Interviewer: The target is a DNA-binding transcriptional regulator of the ArsR family.

Target sequence: MSTDDEDDRLFKALAHRSRRRILDALKAGPRTTGMLCDLVPELDRCTVMQHLKVLEDAGVVVVERRGRERWNHLDALPIHAIHERWIGPYAAYAASMLSRLKRTSEQEAKAPRTLEQTDAAQSEGDRPNGLASRRR

Starting binder: SLTIKENIEEAEGLLNLVNSLADIIEIKLDSGEIDAEQLRQYLEYIREDAERAIKFLEEAERLAQ

Folding the sequences together gives this model.
């Protein structure tokens, strides 16, 4: 299965408010299916179980059996992966843009030697640069 | 510009994620469903989340002074 197929499955799984509520409940720790039914009382048990199956198939829920109980655990690894691939780079780019704007506005009051920082470490901001310089 | 309480809440959320990732590692080790590369990925995110939690706690401490 390709990375794009995994991303699609995860985004589809997250695109439902009831499933996001279930994931929020799991952020505080693992919960049995019965506990989740109590936390989302507007959904019947069958519907909660269907949502849990979708989340499990997407890899964000892992089930542990403890005796007769099914404990649902949040597995945040896929979420970290899409953050690193799709969110973090844009946040880093925005932060770099703000730092450049701040340094520009400070030129009127700057200490004299900022020019010697080889500075081109600042050169930036463009295609191959902004985010790809030096790897991530 | 988070308050003291908000910084503590962010750190708590991150530490809950750290615990969850550790639980998942144990489950997958017990089932044999984890390889070394995947284990390294889990450990990397545990470290990242723990470091972010520490930064939120440091900020809460700074604001309390």
């Amino acid at each position: 299965m390709s990375t794009d197929d995994e991303d699609d499955r995860l985004f589809k799984a997250l695109a439902h408010r009831s499933r996001r509520r279930i994931l929020d409940a799991l952020k505080a720790g693992p919960r049995t299916t019965g506990m989740l039914c109590d936390l989302v009382p507007e959904l019947d048990r069958c519907t909660v179980m269907q949502h849990l199956k979708v989340l499990e198939d997407a890899g964000v829920v892992v089930v542990e059996r403890r005796g007769r109980e099914r404990w649902n655990h949040l597995d945040a690894l896929p979420i970290h992966a899409i953050h690193e691939r799709w969110i973090g780079p844009y946040a880093a780019y925005a932060a770099s843009m703000l730092s450049r704007l701040k340094r520009t506005s400070e030129q009127e009051a700057k200490a004299p030697r900022t020019l010697e920082q080889t500075d081109a470490a600042q050169s930036e901001g463009d295609r191959p640069n902004g985010l790809a310089s030096r790897r991530r | 510009s988070l308050t003291i309480k908000e910084n503590i809440e962010e750190a708590e959320g991150l530490l809950n994620l750290v615990n969850s990732l550790a639980d998942i590692i144990e489950i997958k080790l017990d089932s044999g469903e984890i390889d070394a590369e995947q284990l390294r990925q889990y450990l990397e995110y545990i470290r990242e989340d723990a470091e972010r939690a520490i930064k939120f706690l440091e900020e809460a401490e700074r604001l309390a002074q």

Designer: All structures here are modelled, so every effect on binding is a prediction, not a measurement.

Interviewer: The first mutant changes the binder's I to E at position 27, L to I at 39 and E to W at 44. I27 rests against target V62, E64 and H73, L39 has no lasting contact, and E44 lies near target E84. Would this be expected to raise or lower binding?

Designer: Lower it sharply, by prediction. No reliable pose emerges. A carboxylate beside target E64 may be repelled, though the edits aren't separated. The start remains the working design.

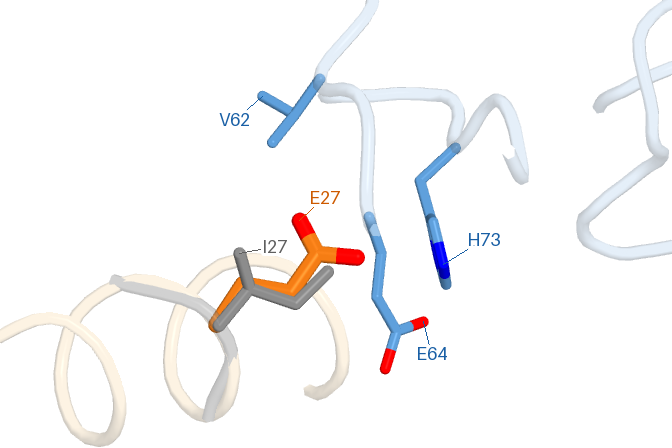
I to E at position 27, overlaid on the earlier pose, with the old side chain gray, the new orange, and target V62, E64 and H73 blue. Each close-up shows one of several predicted models, with close polar atoms joined by dashes; a bond that most other predictions lack is treated as absent in the text.

Interviewer: Take N to Q at position 16 and Y to V at 42. N16 touches target A28, while Y42 hydrogen-bonds to target D75 and leans on D75 and L77. The effect?

Designer: Negative, by prediction. The binder's placement becomes uncertain, perhaps because valine lacks tyrosine's reach and hydroxyl.

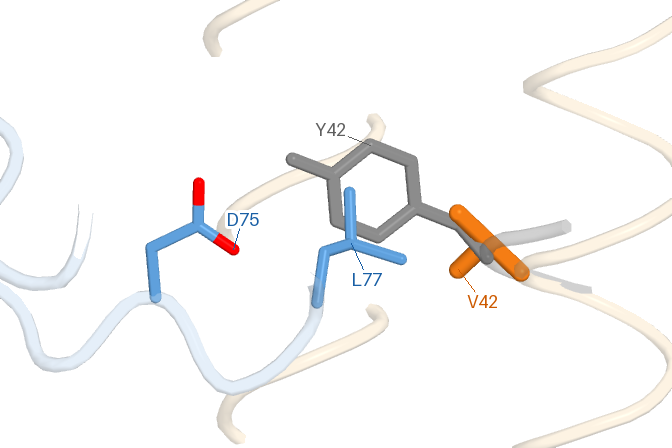
Y to V at position 42, with target D75 and L77.

Interviewer: Does predicted binding get worse or better with S to R at position 31 and R to M at 52? Neither old residue steadily contacts the target.

Designer: Far better, most likely, and this becomes the working design. The pose shifts and R31 hydrogen-bonds to the backbone of target V63, while M52 stays uninvolved. Arginine's long reach from the first helix to that strand plausibly helps, though neither edit is tested alone.

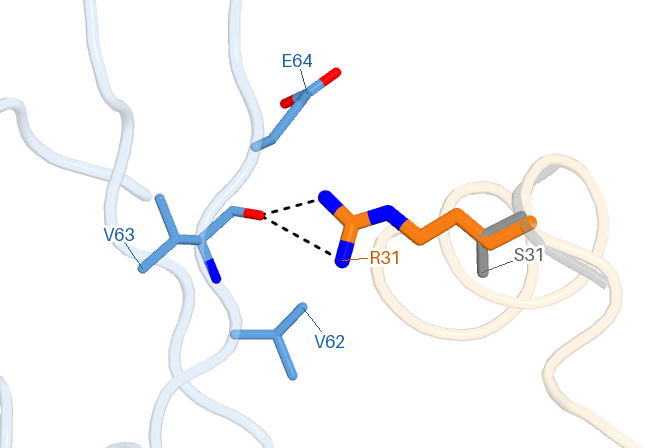
S to R at position 31, with target V62, V63 and E64.

Interviewer: Would K to T at position 28 with Y to I at 42 be expected to raise or lower binding? Both old residues hold target D75, K28 through a salt bridge.

Designer: Lower it greatly, most likely. The model finds no dependable pose, perhaps because D75 loses both polar partners.

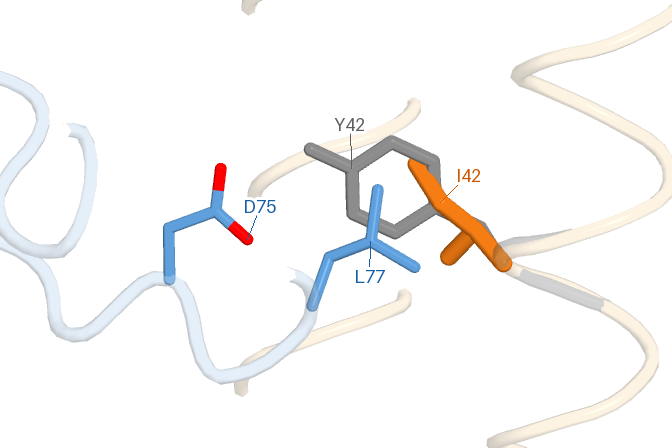
Y to I at position 42, overlaid on the earlier pose, with target D75 and L77.

Interviewer: What's the effect of N to W at position 16, D to N at 23 and E to Y at 48? N16 touches target A28, D23 meets target H73, and E48 has no regular partner.

Designer: Negative, as modelled. In a shifted pose, W16 covers target K27, A28 and G29, N23 keeps H73, and Y48 grazes target H83. These contacts don't explain the loss.

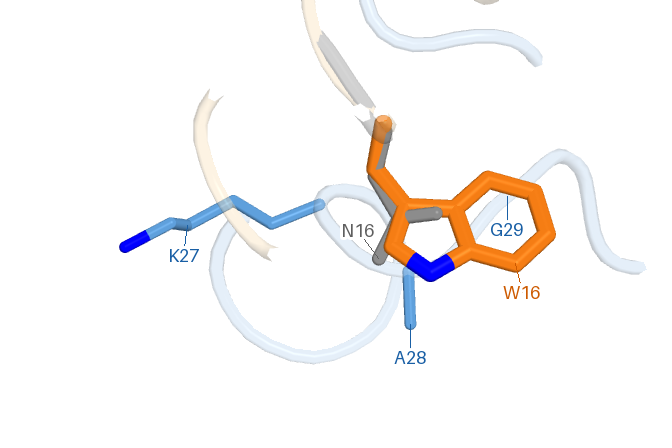
N to W at position 16, the old binder overlaid on the new pose, with target K27, A28 and G29.

Interviewer: Is modelled binding worse or better with Y to R at position 42 and Y to T at 45? Y42 engages target D75 and L77; Y45 lies against target L77 and H80 and hydrogen-bonds to E84.

Designer: Much worse, most likely. R42 forms a salt bridge with D75 and keeps L77, and T45 still meets L77 and H80. Binder Q41 gains L77, but K28 loses its bridge, and S20 and I24 lose target L74. Arginine may compete with K28, and the missing rings probably weaken packing.

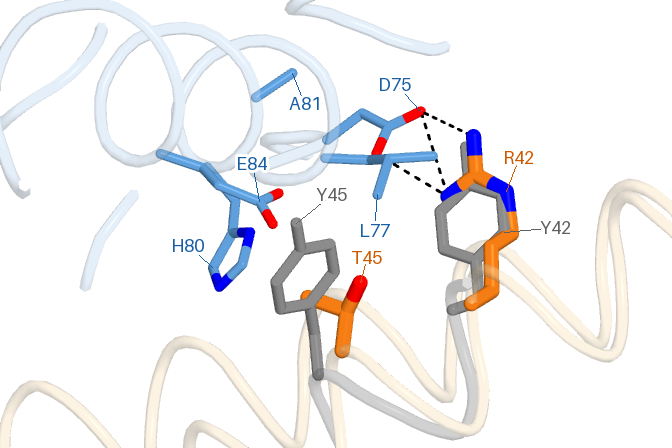
Y to R at position 42 and Y to T at 45, with target D75, L77, H80 and E84.

Interviewer: Consider L to K at position 17 and Y to L at 42. L17 brushes target L74 and A76, and Y42 holds D75 and L77. Would predicted binding rise or fall?

Designer: Fall steeply, most likely, with no settled pose. Leucine's side chain cannot hydrogen-bond to D75, and lysine may be unwelcome beside nonpolar residues.

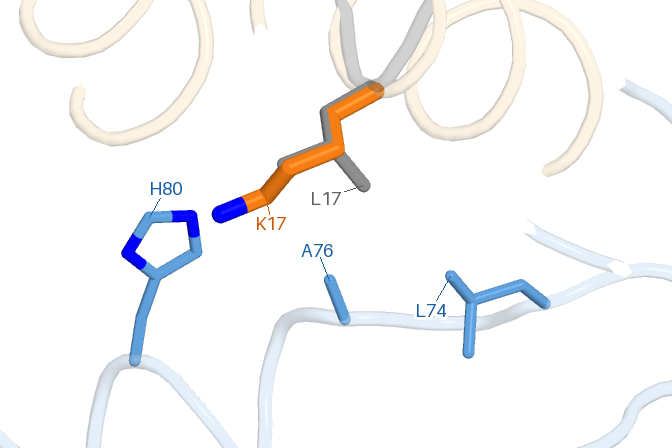
L to K at position 17, overlaid on the earlier pose, with target L74, A76 and H80.

Interviewer: What's the effect of L to H at position 21 and Y to Q at 45? L21 sits against target A76, and Y45 contacts target L77, H80 and E84.

Designer: Strongly negative, by prediction. The binder docks differently, and neither new residue keeps a contact. Polar replacements probably suit the nonpolar A76 and L77 poorly.

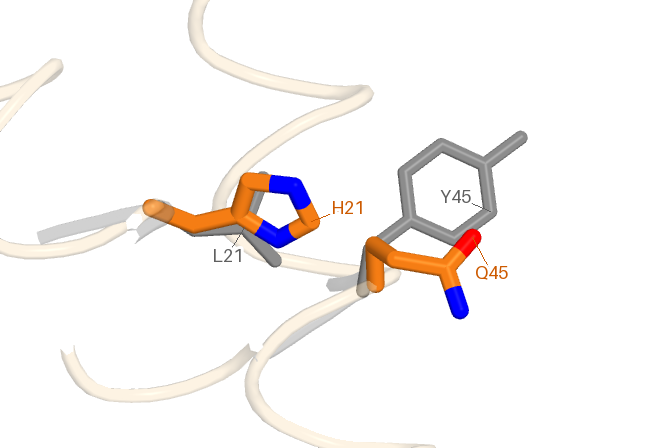
L to H at position 21 and Y to Q at 45, the old binder overlaid on the new pose, with no target residue close enough to draw.

Interviewer: Is the prediction worse or better with I to V at position 24 and K to N at 28? I24 nestles among target V62, H73, L74 and D75, and K28 pairs with D75.

Designer: Worse, most likely. V24 keeps only V62 and D75, N28 just skims V62, and binder S20 loses its hydrogen bond to L74's backbone. The missing salt bridge is a plausible cause.

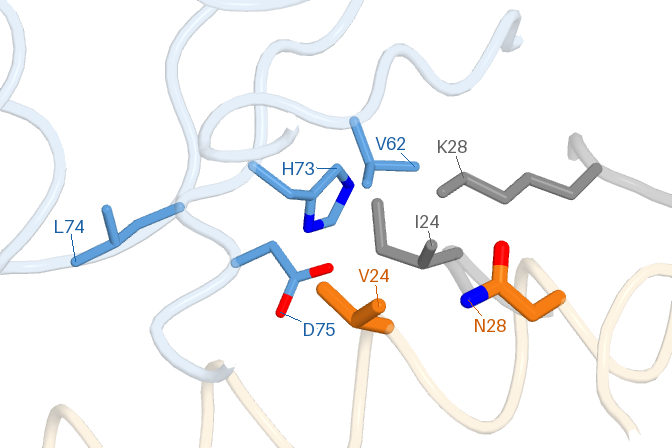
I to V at position 24 and K to N at 28, with target V62, H73, L74 and D75.

Interviewer: Would I to N at position 24 with D to N at 49 be predicted to raise or lower binding? I24 occupies that same patch, and D49 hydrogen-bonds to target H80.

Designer: Lower it a great deal, most likely. No convincing pose forms. Burying a polar amide against target V62 could be costly.

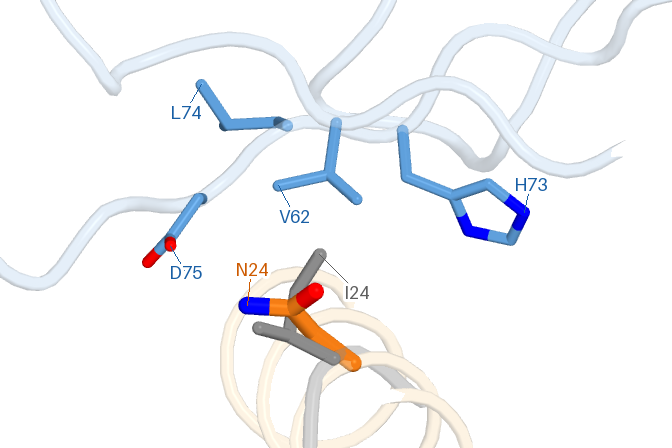
I to N at position 24, overlaid on the earlier pose, with target V62, H73, L74 and D75.

Interviewer: Take I to V at position 24, Q to T at 38 and M back to R at 52. Only I24 has steady contacts in the working design, with target V62, H73, L74 and D75. In a word?

Designer: Positive, by prediction, and all three edits carry forward. V24 retains V62 and D75, T38 brushes target L77, and R52 grazes target G130. That hardly explains the gain, but valine seems acceptable with K28 present.

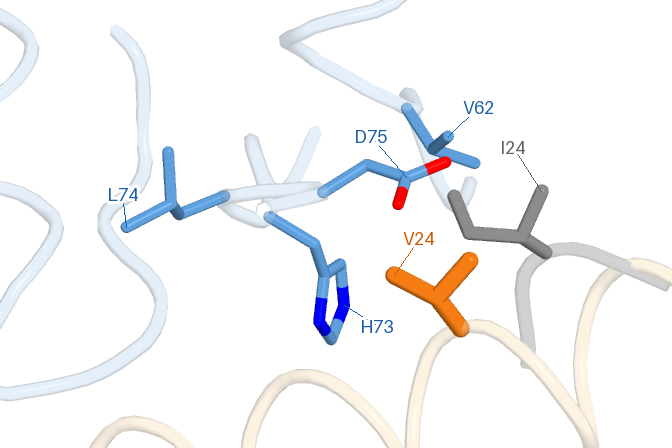
I to V at position 24, with target V62, H73, L74 and D75.

Interviewer: Is computed binding worse or better with L to I at position 17, T to S at 38 and Y to I at 42? L17 skims target L74 and A76, T38 skims L77, and Y42 holds D75 and L77.

Designer: Far worse, most likely. The pose moves, I17 lightly meets target K27, A76 and H80, S38 loses contact, and I42 keeps only L77. Losing the bond to D75 is again a suspect.

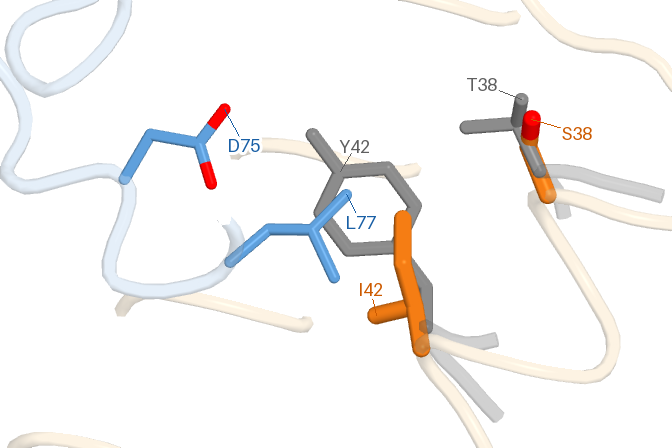
Y to I at position 42 and T to S at 38, with target D75 and L77.

Interviewer: Would R to K at position 31 with I to F at 46 be expected to raise or lower binding? R31 bonds to target V63's backbone; I46 has no stable target contact.

Designer: Lower it sharply, most likely. K31 keeps that bond, but the pose shifts and binder L21 leaves target A76. The bulkier phenylalanine might disturb how the helices fit together, though lysine could also contribute.

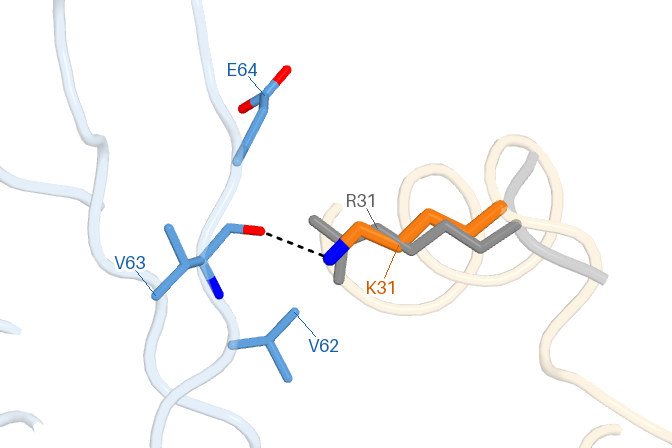
R to K at position 31, with target V62, V63 and E64.

Interviewer: What's the effect of I to P at position 27 and K to N at 28? I27 contacts target V62, E64 and H73, and K28 pairs with target D75.

Designer: Strongly negative, as computed, with no trustworthy pose. Proline probably distorts the first helix, and asparagine cannot form the salt bridge.

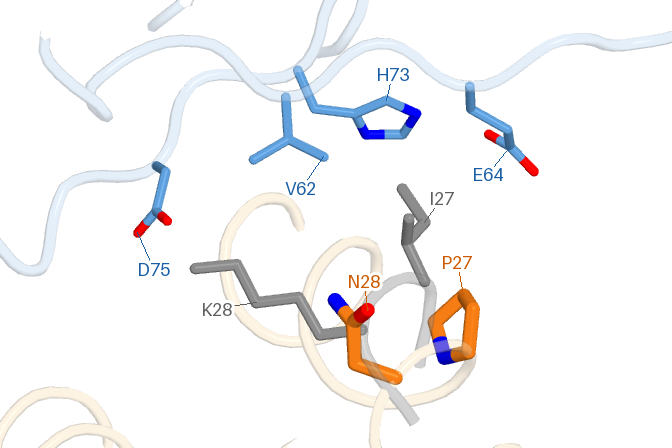
I to P at position 27 and K to N at 28, overlaid on the earlier pose, with target V62, E64, H73 and D75.

Interviewer: Is predicted binding worse or better with Y to D at position 42 and R to K at 47? Y42 engages target D75 and L77; R47 has no steady partner.

Designer: Much worse, most likely. The placement is unresolved. Aspartate removes the ring and presumably repels D75.

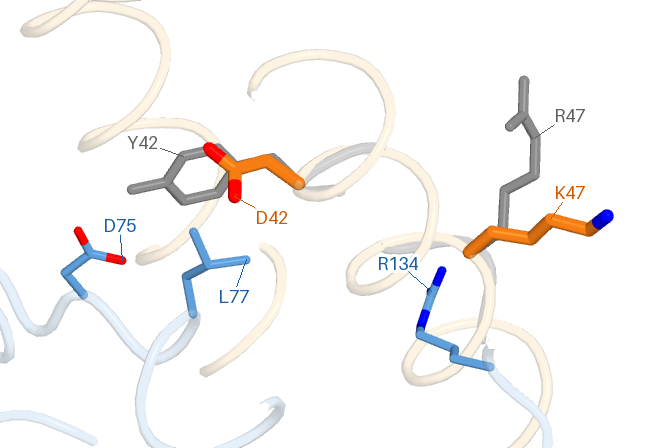
Y to D at position 42 and R to K at 47, overlaid on the earlier pose, with target D75, L77 and R134.

Interviewer: Would D to S at position 49 with K to E at 55 be predicted to raise or lower binding? D49 hydrogen-bonds to target H80, and K55 makes no lasting contact.

Designer: Raise it, most likely, making this the working design. Neither new residue holds the target, but the pose shifts. Binder Q41 gains target L77 and Y45 gains A76, while L21 loses A76 and Y45 its bond to E84. The second helix may sit more favorably this way.

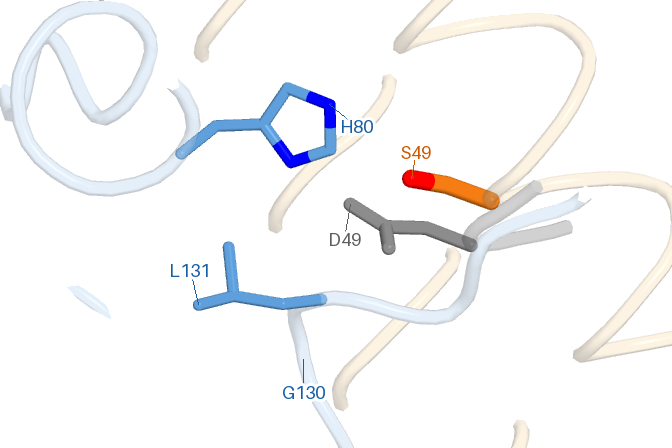
D to S at position 49, with target H80, G130 and L131.

Interviewer: What's the effect of D to V at position 23 and E to F at 51? D23 touches target H73; E51 has no regular contact.

Designer: Strongly negative, by prediction. In a shifted pose, V23 meets target E64 and H73, and F51 stays uninvolved. The contacts offer no clear reason.

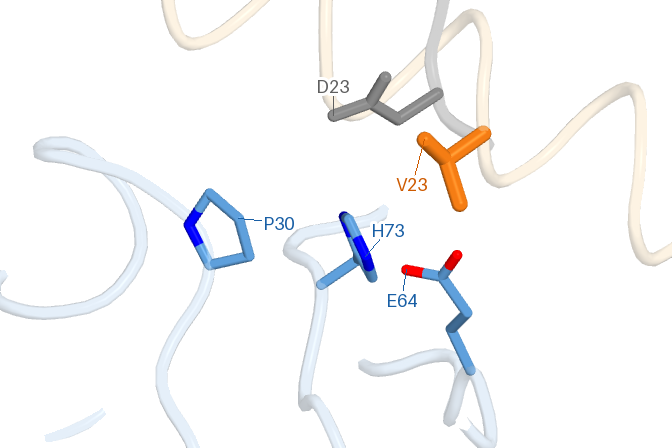
D to V at position 23, with target P30, E64 and H73.

Interviewer: Is modelled binding worse or better with N to T at position 16, D to A at 23 and K to F at 28? The old residues contact target A28, H73 and D75, respectively.

Designer: Worse, most likely. The pose moves, T16 keeps A28, A23 only brushes H73, and F28 leans on target V62. Nonpolar contact seems a poor substitute for the salt bridge.

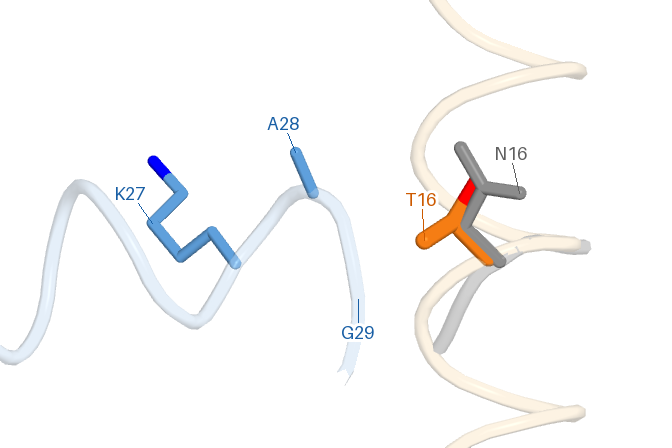
N to T at position 16, the old binder overlaid on the new pose, with target K27, A28 and G29.

Interviewer: Would L to M at position 2 with I to V at 25 be expected to raise or lower binding? Neither L2, in a loop, nor I25, in the first helix, steadily touches the target.

Designer: Neither; predicted binding stays about the same, so the working design stands. Both edits are conservative and remain outside the interface.

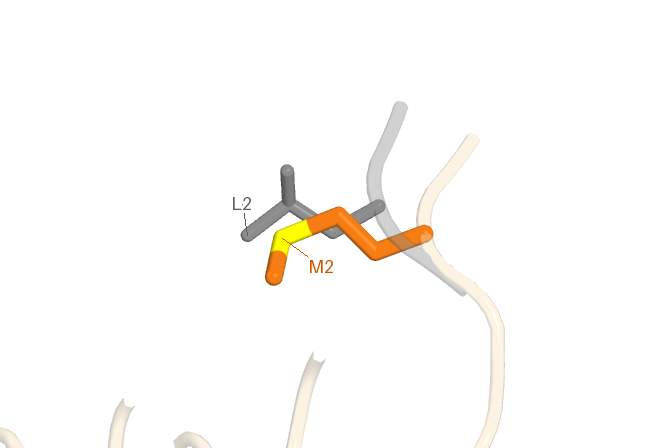
L to M at position 2, with no target residue close enough to draw.

Interviewer: Which design is best overall?

Designer: The current working design, predicted to bind far better than the start. It carries I to V at position 24, S to R at 31, Q to T at 38, D to S at 49 and K to E at 55.

Its sequence: SLTIKENIEEAEGLLNLVNSLADVIEIKLDRGEIDAETLRQYLEYIRESAERAIEFLEEAERLAQ

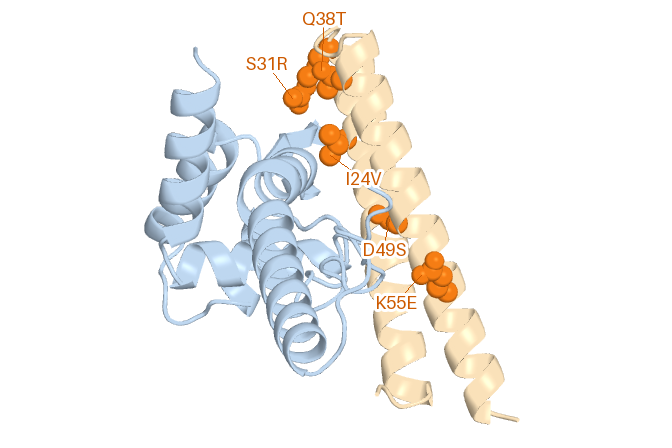
The final complex, with the target pale blue, the binder pale orange, and side chains that differ from the start as orange spheres.

Interviewer: What does this target want from a binder?

Designer: The predictions favor surrounding target D75 with a positive lysine at binder position 28 and tyrosine at 42, whose ring also covers target L77. Another tyrosine at 45 lies against target A76, L77 and H80. Along the target's strands, they favor branched nonpolar residues at 24 and 27 against V62, aspartate at 23 beside H73, and serine at 20 and arginine at 31 bonding to the backbones of L74 and V63.

They disfavor polar residues at 24 or 27, proline within the first helix, and replacing binder K28, Y42 or Y45. Extra hydrophobic contact is not reliably rewarded. Since every mutant combines edits, each single-position preference remains an inference.